Reading mutations in a minibinder against a Vibrio gyrase domain

The starting design is a 69-residue minibinder modelled against a DNA gyrase C-terminal beta-propeller domain-containing protein from Vibrio. All structures and outcomes here are computed, and none has been tested by experiment.

Target: QLWLVGSDAGYGFACKGADLLSKNRSGKALVTLPANSEVMTPKEVGDLDSDEILAITNQGRMLLFPIKDLPQLAKGKGNKIINIPAAKAKEREEVLSHLIALPQGASLTLYAGKRKLGLKPADLENFRGERGRRGSLLPRGLQRVTRIDVELGESSSTEESSESE

Starting design: MSELEKIREILEGNKPPTAEQKEALEKFADKMAAEGKIKKEDYNPYKSQANALNLYMILLQVVKELAKQ

Predicted complex (target, then binder):
């Protein structure tokens, strides 16, 4: 089972659950944190072949990229998931606020203050990019995301799609 | 909201747990250890901040197992 591990400085990696547990018992640090950053809770990866990493900063920068582009490591700081300028990260002016292993075909609802924004799979194309880039800015009024709801369409399987046509 | 639901919300949240939330997780882990569900040495809270992953991983497993009941 793979887990997505990251820090709010915007660095991370994919890691096997066994490696997380074994290093824990030896007392060795699994993650090296950039200065003034915090480790995020691990996120389970559902499908290494098709899952995407969704990253959103507290300043409304949003980036999606295939989980394949994030290295699998046993330990360390990891690789840049989304670019947060070093000065902003160090002063905690901008931090990674959301890190999710997103299933292929998912829709999102982003909540920010009084507003919400629905993003269907096609809408997500506007935010896809290379791992470690700055990310695209969310619309004004939606840049301080407080919650993300992830929804797969119907609970249809690939079998049901095949049968319908 | 039940204690288990509060723990799940912290663990499944997208932001790093706050100091208060980490303290709640540690207290819950101590409770689970006292009940024999986990071992204290597996989540030692006095290690570096990097070892907070130990606590998170162990508790994620506990929450998953309790949800099956």
């Amino acid at each position: 089972q793979l887990w997505l591990v990251g820090s709010d400085a915007g660095y991370g990696f994919a890691c096997k659950g066994a490696d997380l547990l074994s290093k824990n018992r030896s007392g060795k640090a699994l993650v090296t944190l950039p200065a003034n950053s915090e480790v995020m809770t691990p996120k389970e990866v559902g499908d290494l072949d098709s899952d995407e990493i969704l990253a959103i900063t507290n300043q409304g920068r949003m980036l999606l990229f295939p989980i394949k582009d994030l290295p699998q490591l046993a330990k360390g700081k990891g690789n840049k998931i989304i670019n947060i300028p070093a000065a902003k990260a160090k002063e905690r002016e901008e931090v990674l606020s959301h890190l999710i292993a997103l299933p292929q075909g998912a829709s999102l609802t982003l909540y920010a203050g009084k507003r919400k924004l629905g993003l269907k799979p096609a809408d997500l194309e506007n935010f896809r990019g290379e791992r470690g880039r700055r990310g695209s800015l969310l619309p004004r009024g939606l840049q301080r995301v407080t919650r993300i709801d992830v929804e797969l369409g119907e609970s249809s399987s690939t079998e049901e799609s095949s049968e319908s046509e | 909201m039940s204690e288990l639901e509060k723990i799940r919300e912290i663990l499944e949240g997208n932001k790093p747990p706050t100091a208060e939330q980490k303290e709640a997780l540690e207290k819950f882990a101590d409770k689970m250890a006292a009940e024999g569900k986990i071992k204290k040495e597996d989540y030692n809270p006095y290690k570096s901040q990097a070892n907070a992953l130990n606590l998170y991983m162990i508790l994620l497993q506990v929450v998953k197992e309790l949800a099956k009941q």

The binder's helix 3 lays Leu53, Tyr56, Met57 and Leu60 over a largely hydrophobic target patch that includes Trp3, Val5, Leu20, Val39 and Pro42. The end of helix 1 and the following loop run along target Glu38 to Lys43 and Ser97 to Ile100. Each variant mutates the binder and is compared with the baseline, the best design so far.

Problem: What does L11K/K15L do to the starting design?

Solution: It is predicted to bind far worse. Leu11, in helix 1, makes a backbone hydrogen bond to target Thr41, and loop residue Lys15 rests on target Ser97. The variant has no reliable placement, so neither mutation can be singled out.

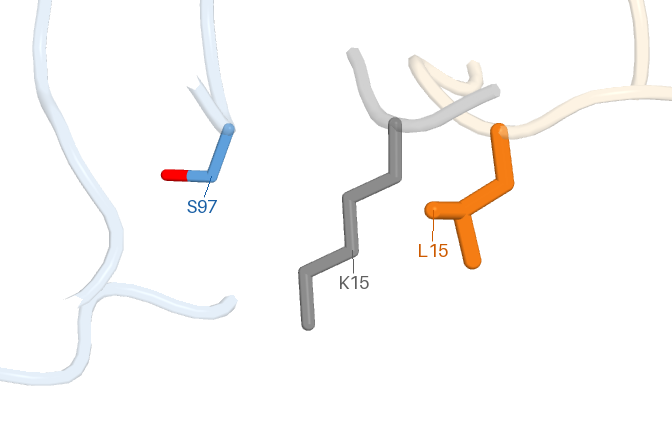
K15L beside target Ser97, with the old side chain gray, the new one orange and target residues blue. Each close-up shows one of several predicted models, with close polar atoms joined by dashes; the text counts only contacts that most of the models share.

Problem: How does K15R/N54R fare?

Solution: It outperforms in silico and becomes the baseline. Arg15 keeps the contact with target Ser97. In helix 3, Asn54's hydrogen bond to target Asn24 gives way to Arg54 grazing target Leu20 through Asn24. Binder Leu53 and Met57 gain contact with target Leu20 and Leu21, respectively, which may outweigh a lost salt bridge from binder Asp42 to target Arg25. The credit belongs to the pair.

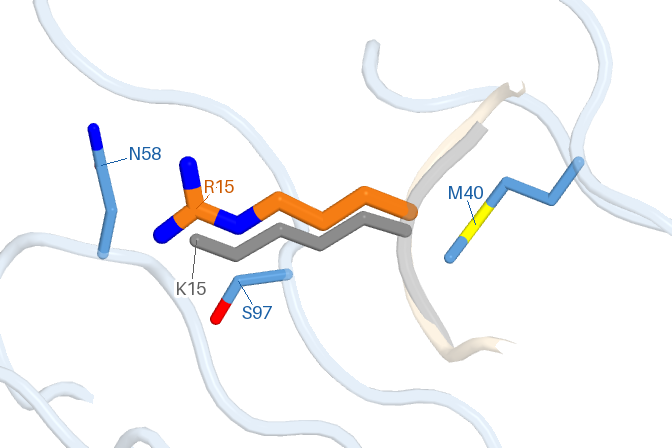
K15R with target Met40, Asn58 and Ser97.

Problem: What follows from R54F/Q61Y, both in helix 3?

Solution: The modelled interaction gets much weaker. Phe54 lies against target Leu20, Leu21 and Asn24, but Tyr61 loses Gln61's contact with target Leu21. The binder shifts, pulling Leu53 off target Val5 and Met57 off target Leu21 and Pro42. The added aromatic bulk may unseat the helix.

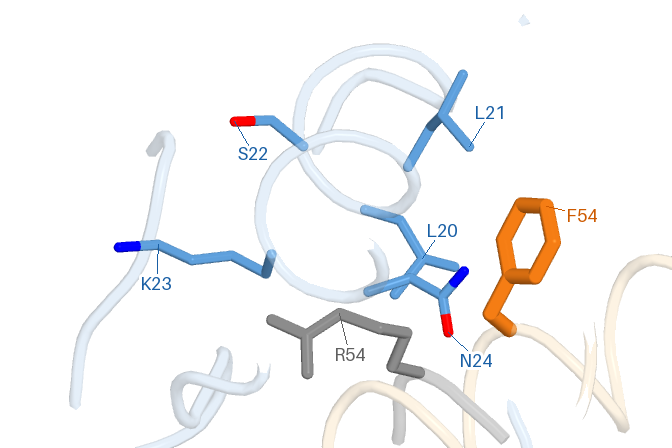
R54F with target Leu20 through Asn24.

Problem: What is the effect of R54Q?

Solution: Predicted binding is about the same, and Arg54 stays. Gln54 replaces arginine's glancing contacts with a hydrogen bond to the backbone of target Ser22, suggesting that a positive charge is not essential here.

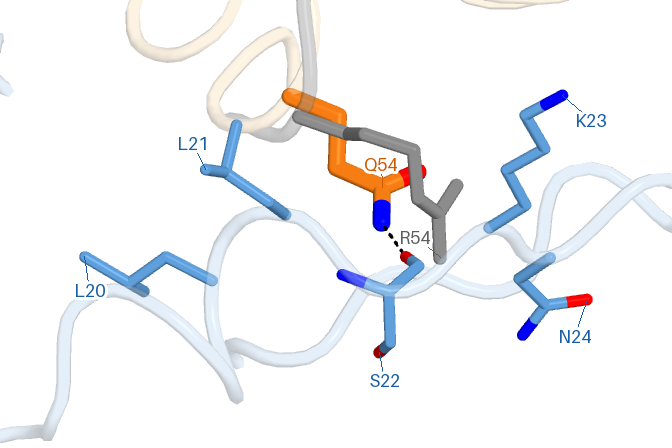
R54Q with target Leu20 through Asn24.

Problem: How does L11P/R15L compare?

Solution: It is computed to be highly unfavorable. The model cannot place the variant convincingly, leaving the former contacts with target Thr41 and Ser97 in doubt. Proline lacks an amide hydrogen and could distort helix 1, though Leu15 may also contribute.

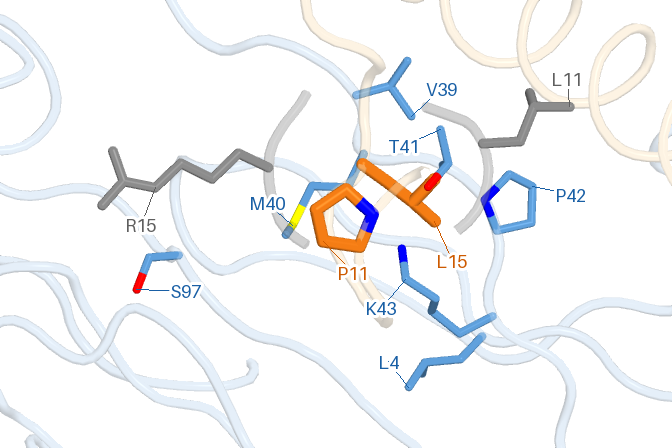
L11P/R15L laid onto the baseline's pose, with target Leu4, Val39 through Lys43 and Ser97.

Problem: What happens with L53Y in helix 3?

Solution: It is expected to reduce affinity sharply. Leu53 nestles among target Val5, Leu20, Val31, Val39 and Pro42. Tyr53 keeps Leu20 and Val31 and adds target Leu30, but leaves the rest, while binder Leu60 comes off target Pro42. This hydrophobic site seems to suit leucine better than a larger ring with a polar tip.

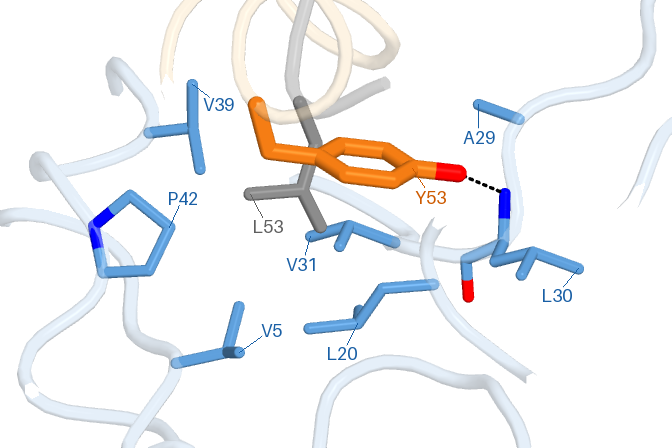
L53Y with target Val5, Leu20, Val31, Val39 and Pro42.

Problem: How does Q49E/M57A perform?

Solution: It underperforms in silico. In helix 3, Gln49 touches target Leu33, Glu38 and Val39 and hydrogen-bonds to the Val39 backbone, whereas Glu49, unable to donate that bond from its side chain, only brushes Leu33. Ala57 keeps target Leu20 and Leu21 but falls short of target Trp3 and Pro42, which methionine reaches. Either loss could matter.

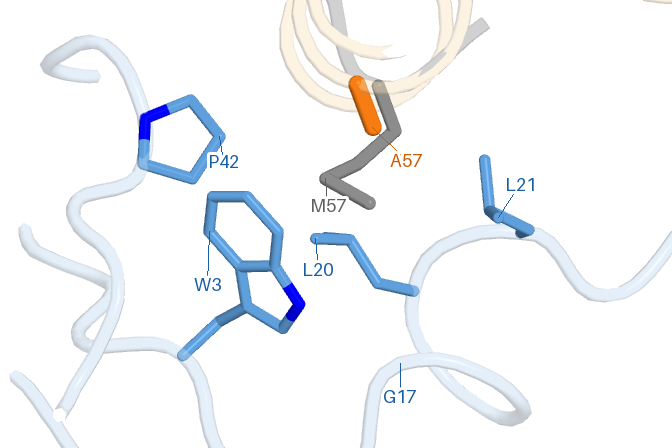
M57A with target Trp3, Leu20, Leu21 and Pro42.

Problem: What does Q21E in helix 2 do?

Solution: It is predicted to bind better and joins K15R/N54R in the baseline. Neither Gln21 nor Glu21 touches the target consistently. Binder Gln49 gains hydrogen bonds to target Ser37 and the Pro34 backbone, while binder Pro16 leaves target Asp8. The effect appears indirect, and the contacts do not reveal its cause.

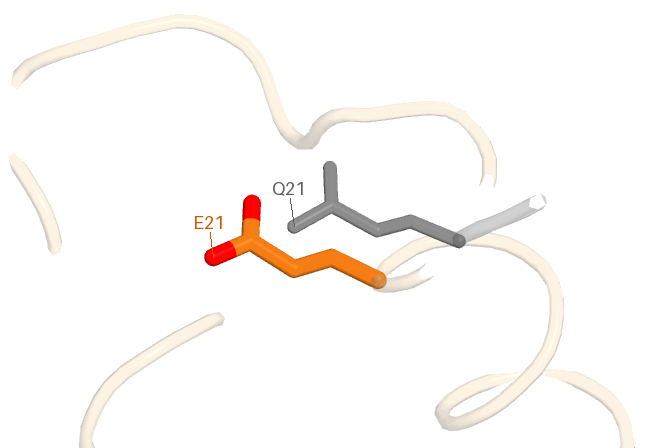
Q21E, with no target residue close enough to be drawn.

Problem: What is the result of R15L/L53Y?

Solution: The variant badly underperforms in silico. Leu15 settles on target Ser97, which Arg15 now only skims. Tyr53 extends leucine's contacts and hydrogen-bonds to the backbones of target Gly6 and Met40. However, binder Asn14 loses its backbone bond with target Leu99, and binder Gln49 loses bonds to target Pro34 and Ser37. Tyrosine may gain its contacts by displacing other parts of the binder, though Leu15 could share the blame.

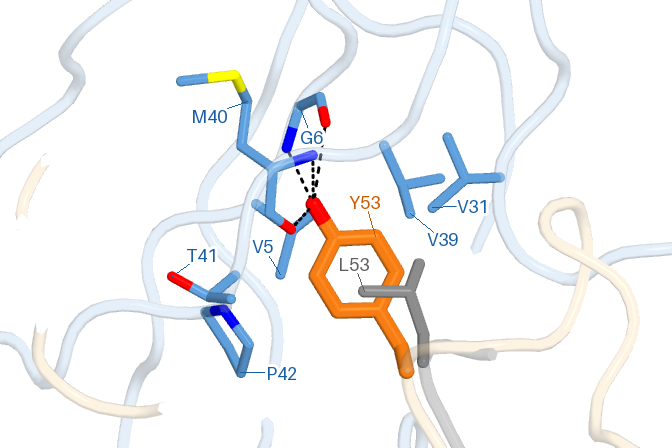
L53Y with target Val5, Gly6, Val31 and Val39 through Pro42.

Problem: How does Q49Y fare?

Solution: A large drop in affinity is expected. Tyr49 retains contact with target Leu33 and Val39 and adds target Thr32, but forfeits glutamine's hydrogen bonds to target Pro34 and Ser37. This target loop apparently favors a flexible amide over a rigid ring.

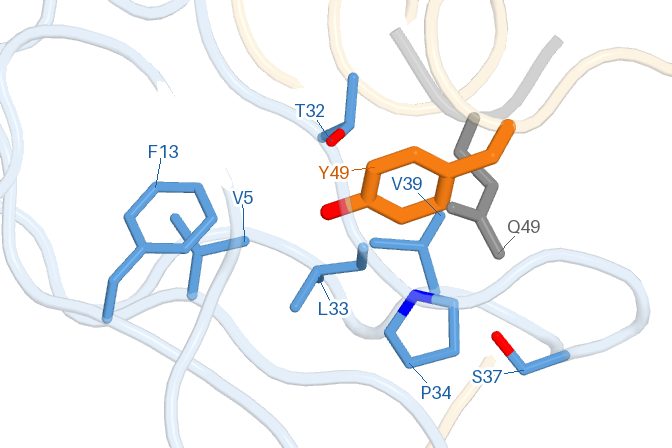
Q49Y with target Thr32, Leu33, Pro34, Ser37 and Val39.

Problem: What comes of P16S/Q61E?

Solution: The modelled interaction gets weaker. Loop residue Pro16 sits against target Glu38 and Met40, while Ser16 instead forms a backbone bond with target Ser97. Glu61 touches target Leu21 more fully than Gln61, but binder Gln49 loses its bonds to the target Pro34 and Ser37 backbones. Removing proline may loosen the binder's loop, although the mutations are not separated.

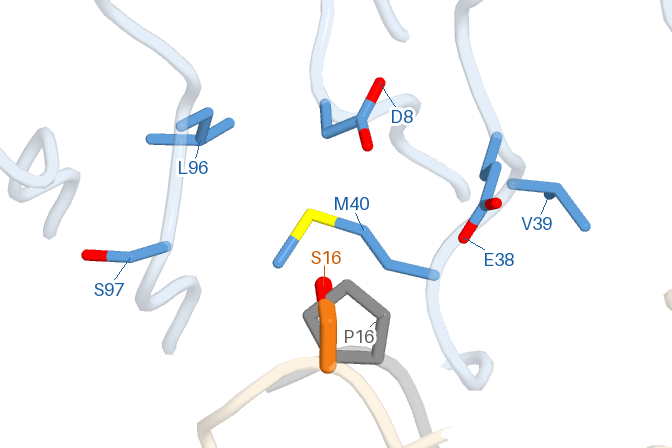
P16S with target Glu38, Met40 and Ser97.

Problem: What does A52P in helix 3 change?

Solution: It is computed to be unfavorable. Alanine and proline both merely graze target Val39. Binder Asn51 and Leu53 gain contact with target Val31, but binder Gln49 loses its hydrogen bonds to target Pro34 and Ser37. Proline plausibly distorts this part of the helix.

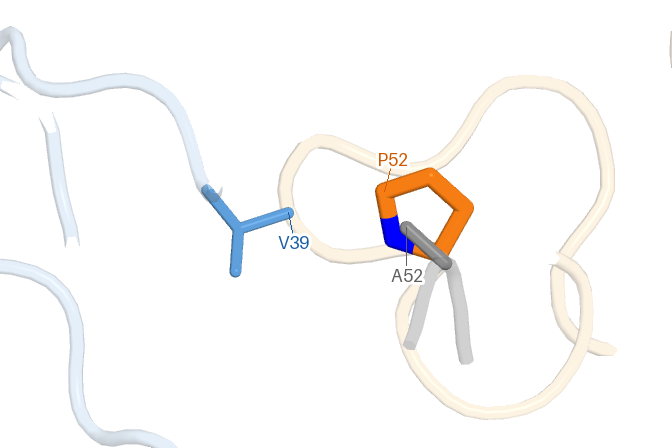
A52P beside target Val39.

Problem: How does N14K/Q61K compare?

Solution: It is predicted to bind much worse. Loop residue Asn14 lies on target His98 and Ile100 and pairs backbones with target Leu99. Lys14 instead bonds to the target Ile148 backbone and forms a salt bridge with target Asp149, while Lys61 stays marginal at target Leu21. The binder moves, breaking the backbone bonds from Leu11 and Gly13 to target Thr41 and Lys43. New salt bridges seem not to repay that displacement.

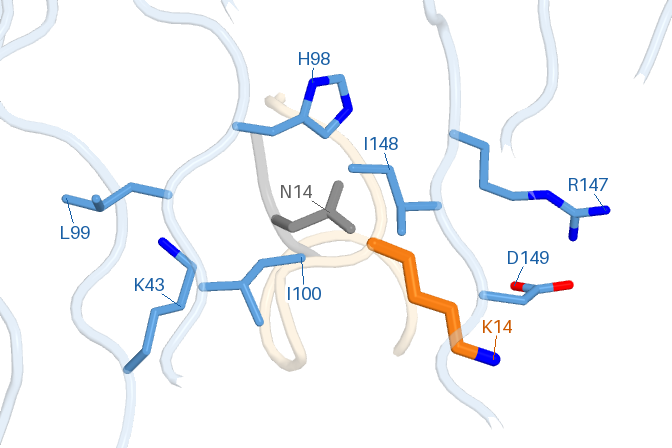
N14K with target His98, Leu99, Ile100, Ile148 and Asp149.

Problem: What is the effect of M57N?

Solution: The modelled interaction becomes far weaker. Met57 spans target Trp3, Leu20, Leu21 and Pro42, whereas Asn57 reaches only Leu20. Binder Gln49 also loses its bonds to target Pro34 and Ser37. Asparagine is probably too short and polar for this patch.

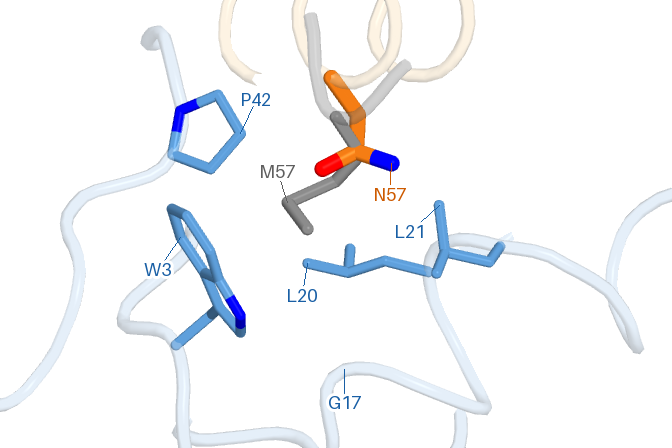
M57N with target Trp3, Leu20, Leu21 and Pro42.

Problem: How does L60F in helix 3 perform?

Solution: It performs about equally in silico, so Leu60 stays. Phenylalanine keeps leucine's contact with target Trp3 but gives up target Pro42. This position appears to tolerate a larger hydrophobic group without profiting from it.

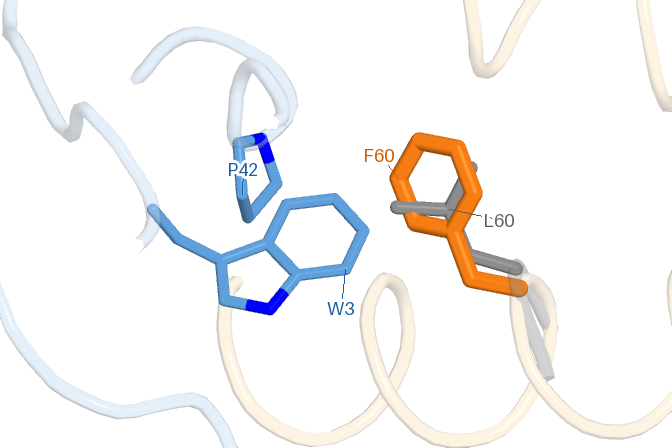
L60F with target Trp3 and Pro42.

Problem: What happens with L11E/P16V?

Solution: It is computed to be strongly unfavorable. No dependable binding arrangement emerges to replace Leu11's bond to target Thr41 or Pro16's contacts with target Glu38 and Met40. The new charge, a looser loop or both could be responsible.

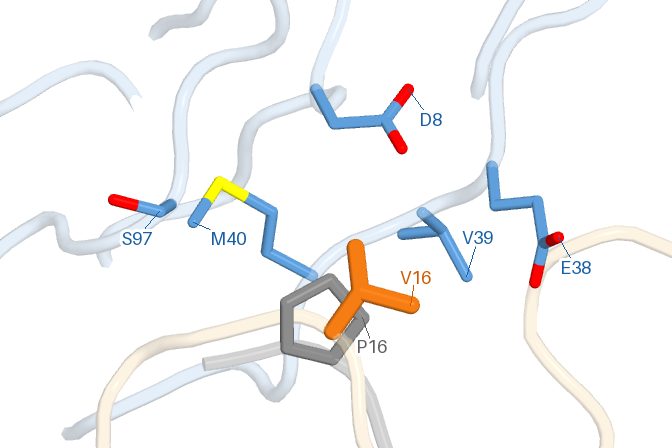
P16V with target Asp8, Glu38, Val39, Met40 and Ser97.

Problem: What does L11A do?

Solution: It is expected to reduce affinity greatly. Ala11 loses the backbone bond to target Thr41 and hardly reaches it. Binder Tyr56 leaves target Met40, and binder Gln49 loses bonds to target Pro34 and Ser37. Since alanine offers the same backbone groups, leucine's side chain probably holds them in position, consistent with the poor predictions for variants carrying lysine, proline or glutamate here.

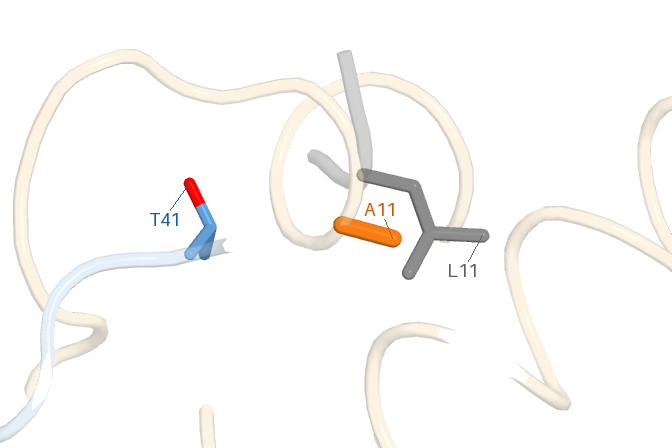
L11A beside target Thr41.

The best design carries K15R/Q21E/N54R. It is predicted to bind far better than the start, and its interface is modelled with confidence.

Final design: MSELEKIREILEGNRPPTAEEKEALEKFADKMAAEGKIKKEDYNPYKSQANALRLYMILLQVVKELAKQ

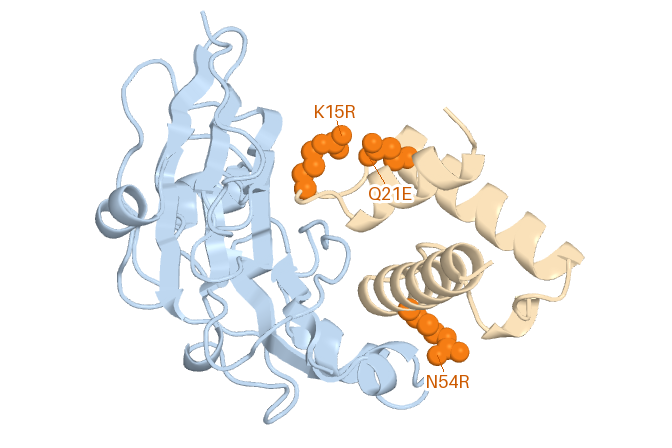
The final complex, with the target pale blue, the binder pale orange and side chains that differ from the start as orange spheres.

The predictions favor a binder that covers target Trp3, Val5, Leu20, Leu21, Val39 and Pro42 with well-fitted hydrophobic side chains: leucine at 53, a long methionine at 57, and leucine or phenylalanine at 60, alongside Tyr56, which was never varied. They favor the amide of binder Gln49 for hydrogen bonds to target Pro34 and Ser37, and Leu11 for a backbone bond to target Thr41. Binder Asn14 and Pro16 also look worth keeping, though they were changed only in pairs. Arginine or glutamine serves at 54, Arg15 is supported only as part of a pair, and Glu21 seems to help indirectly.

The predictions disfavor tyrosine at 49 or 53, short side chains at 57, proline at 52, replacing Leu11, and new contacts gained at the cost of shifting the binder.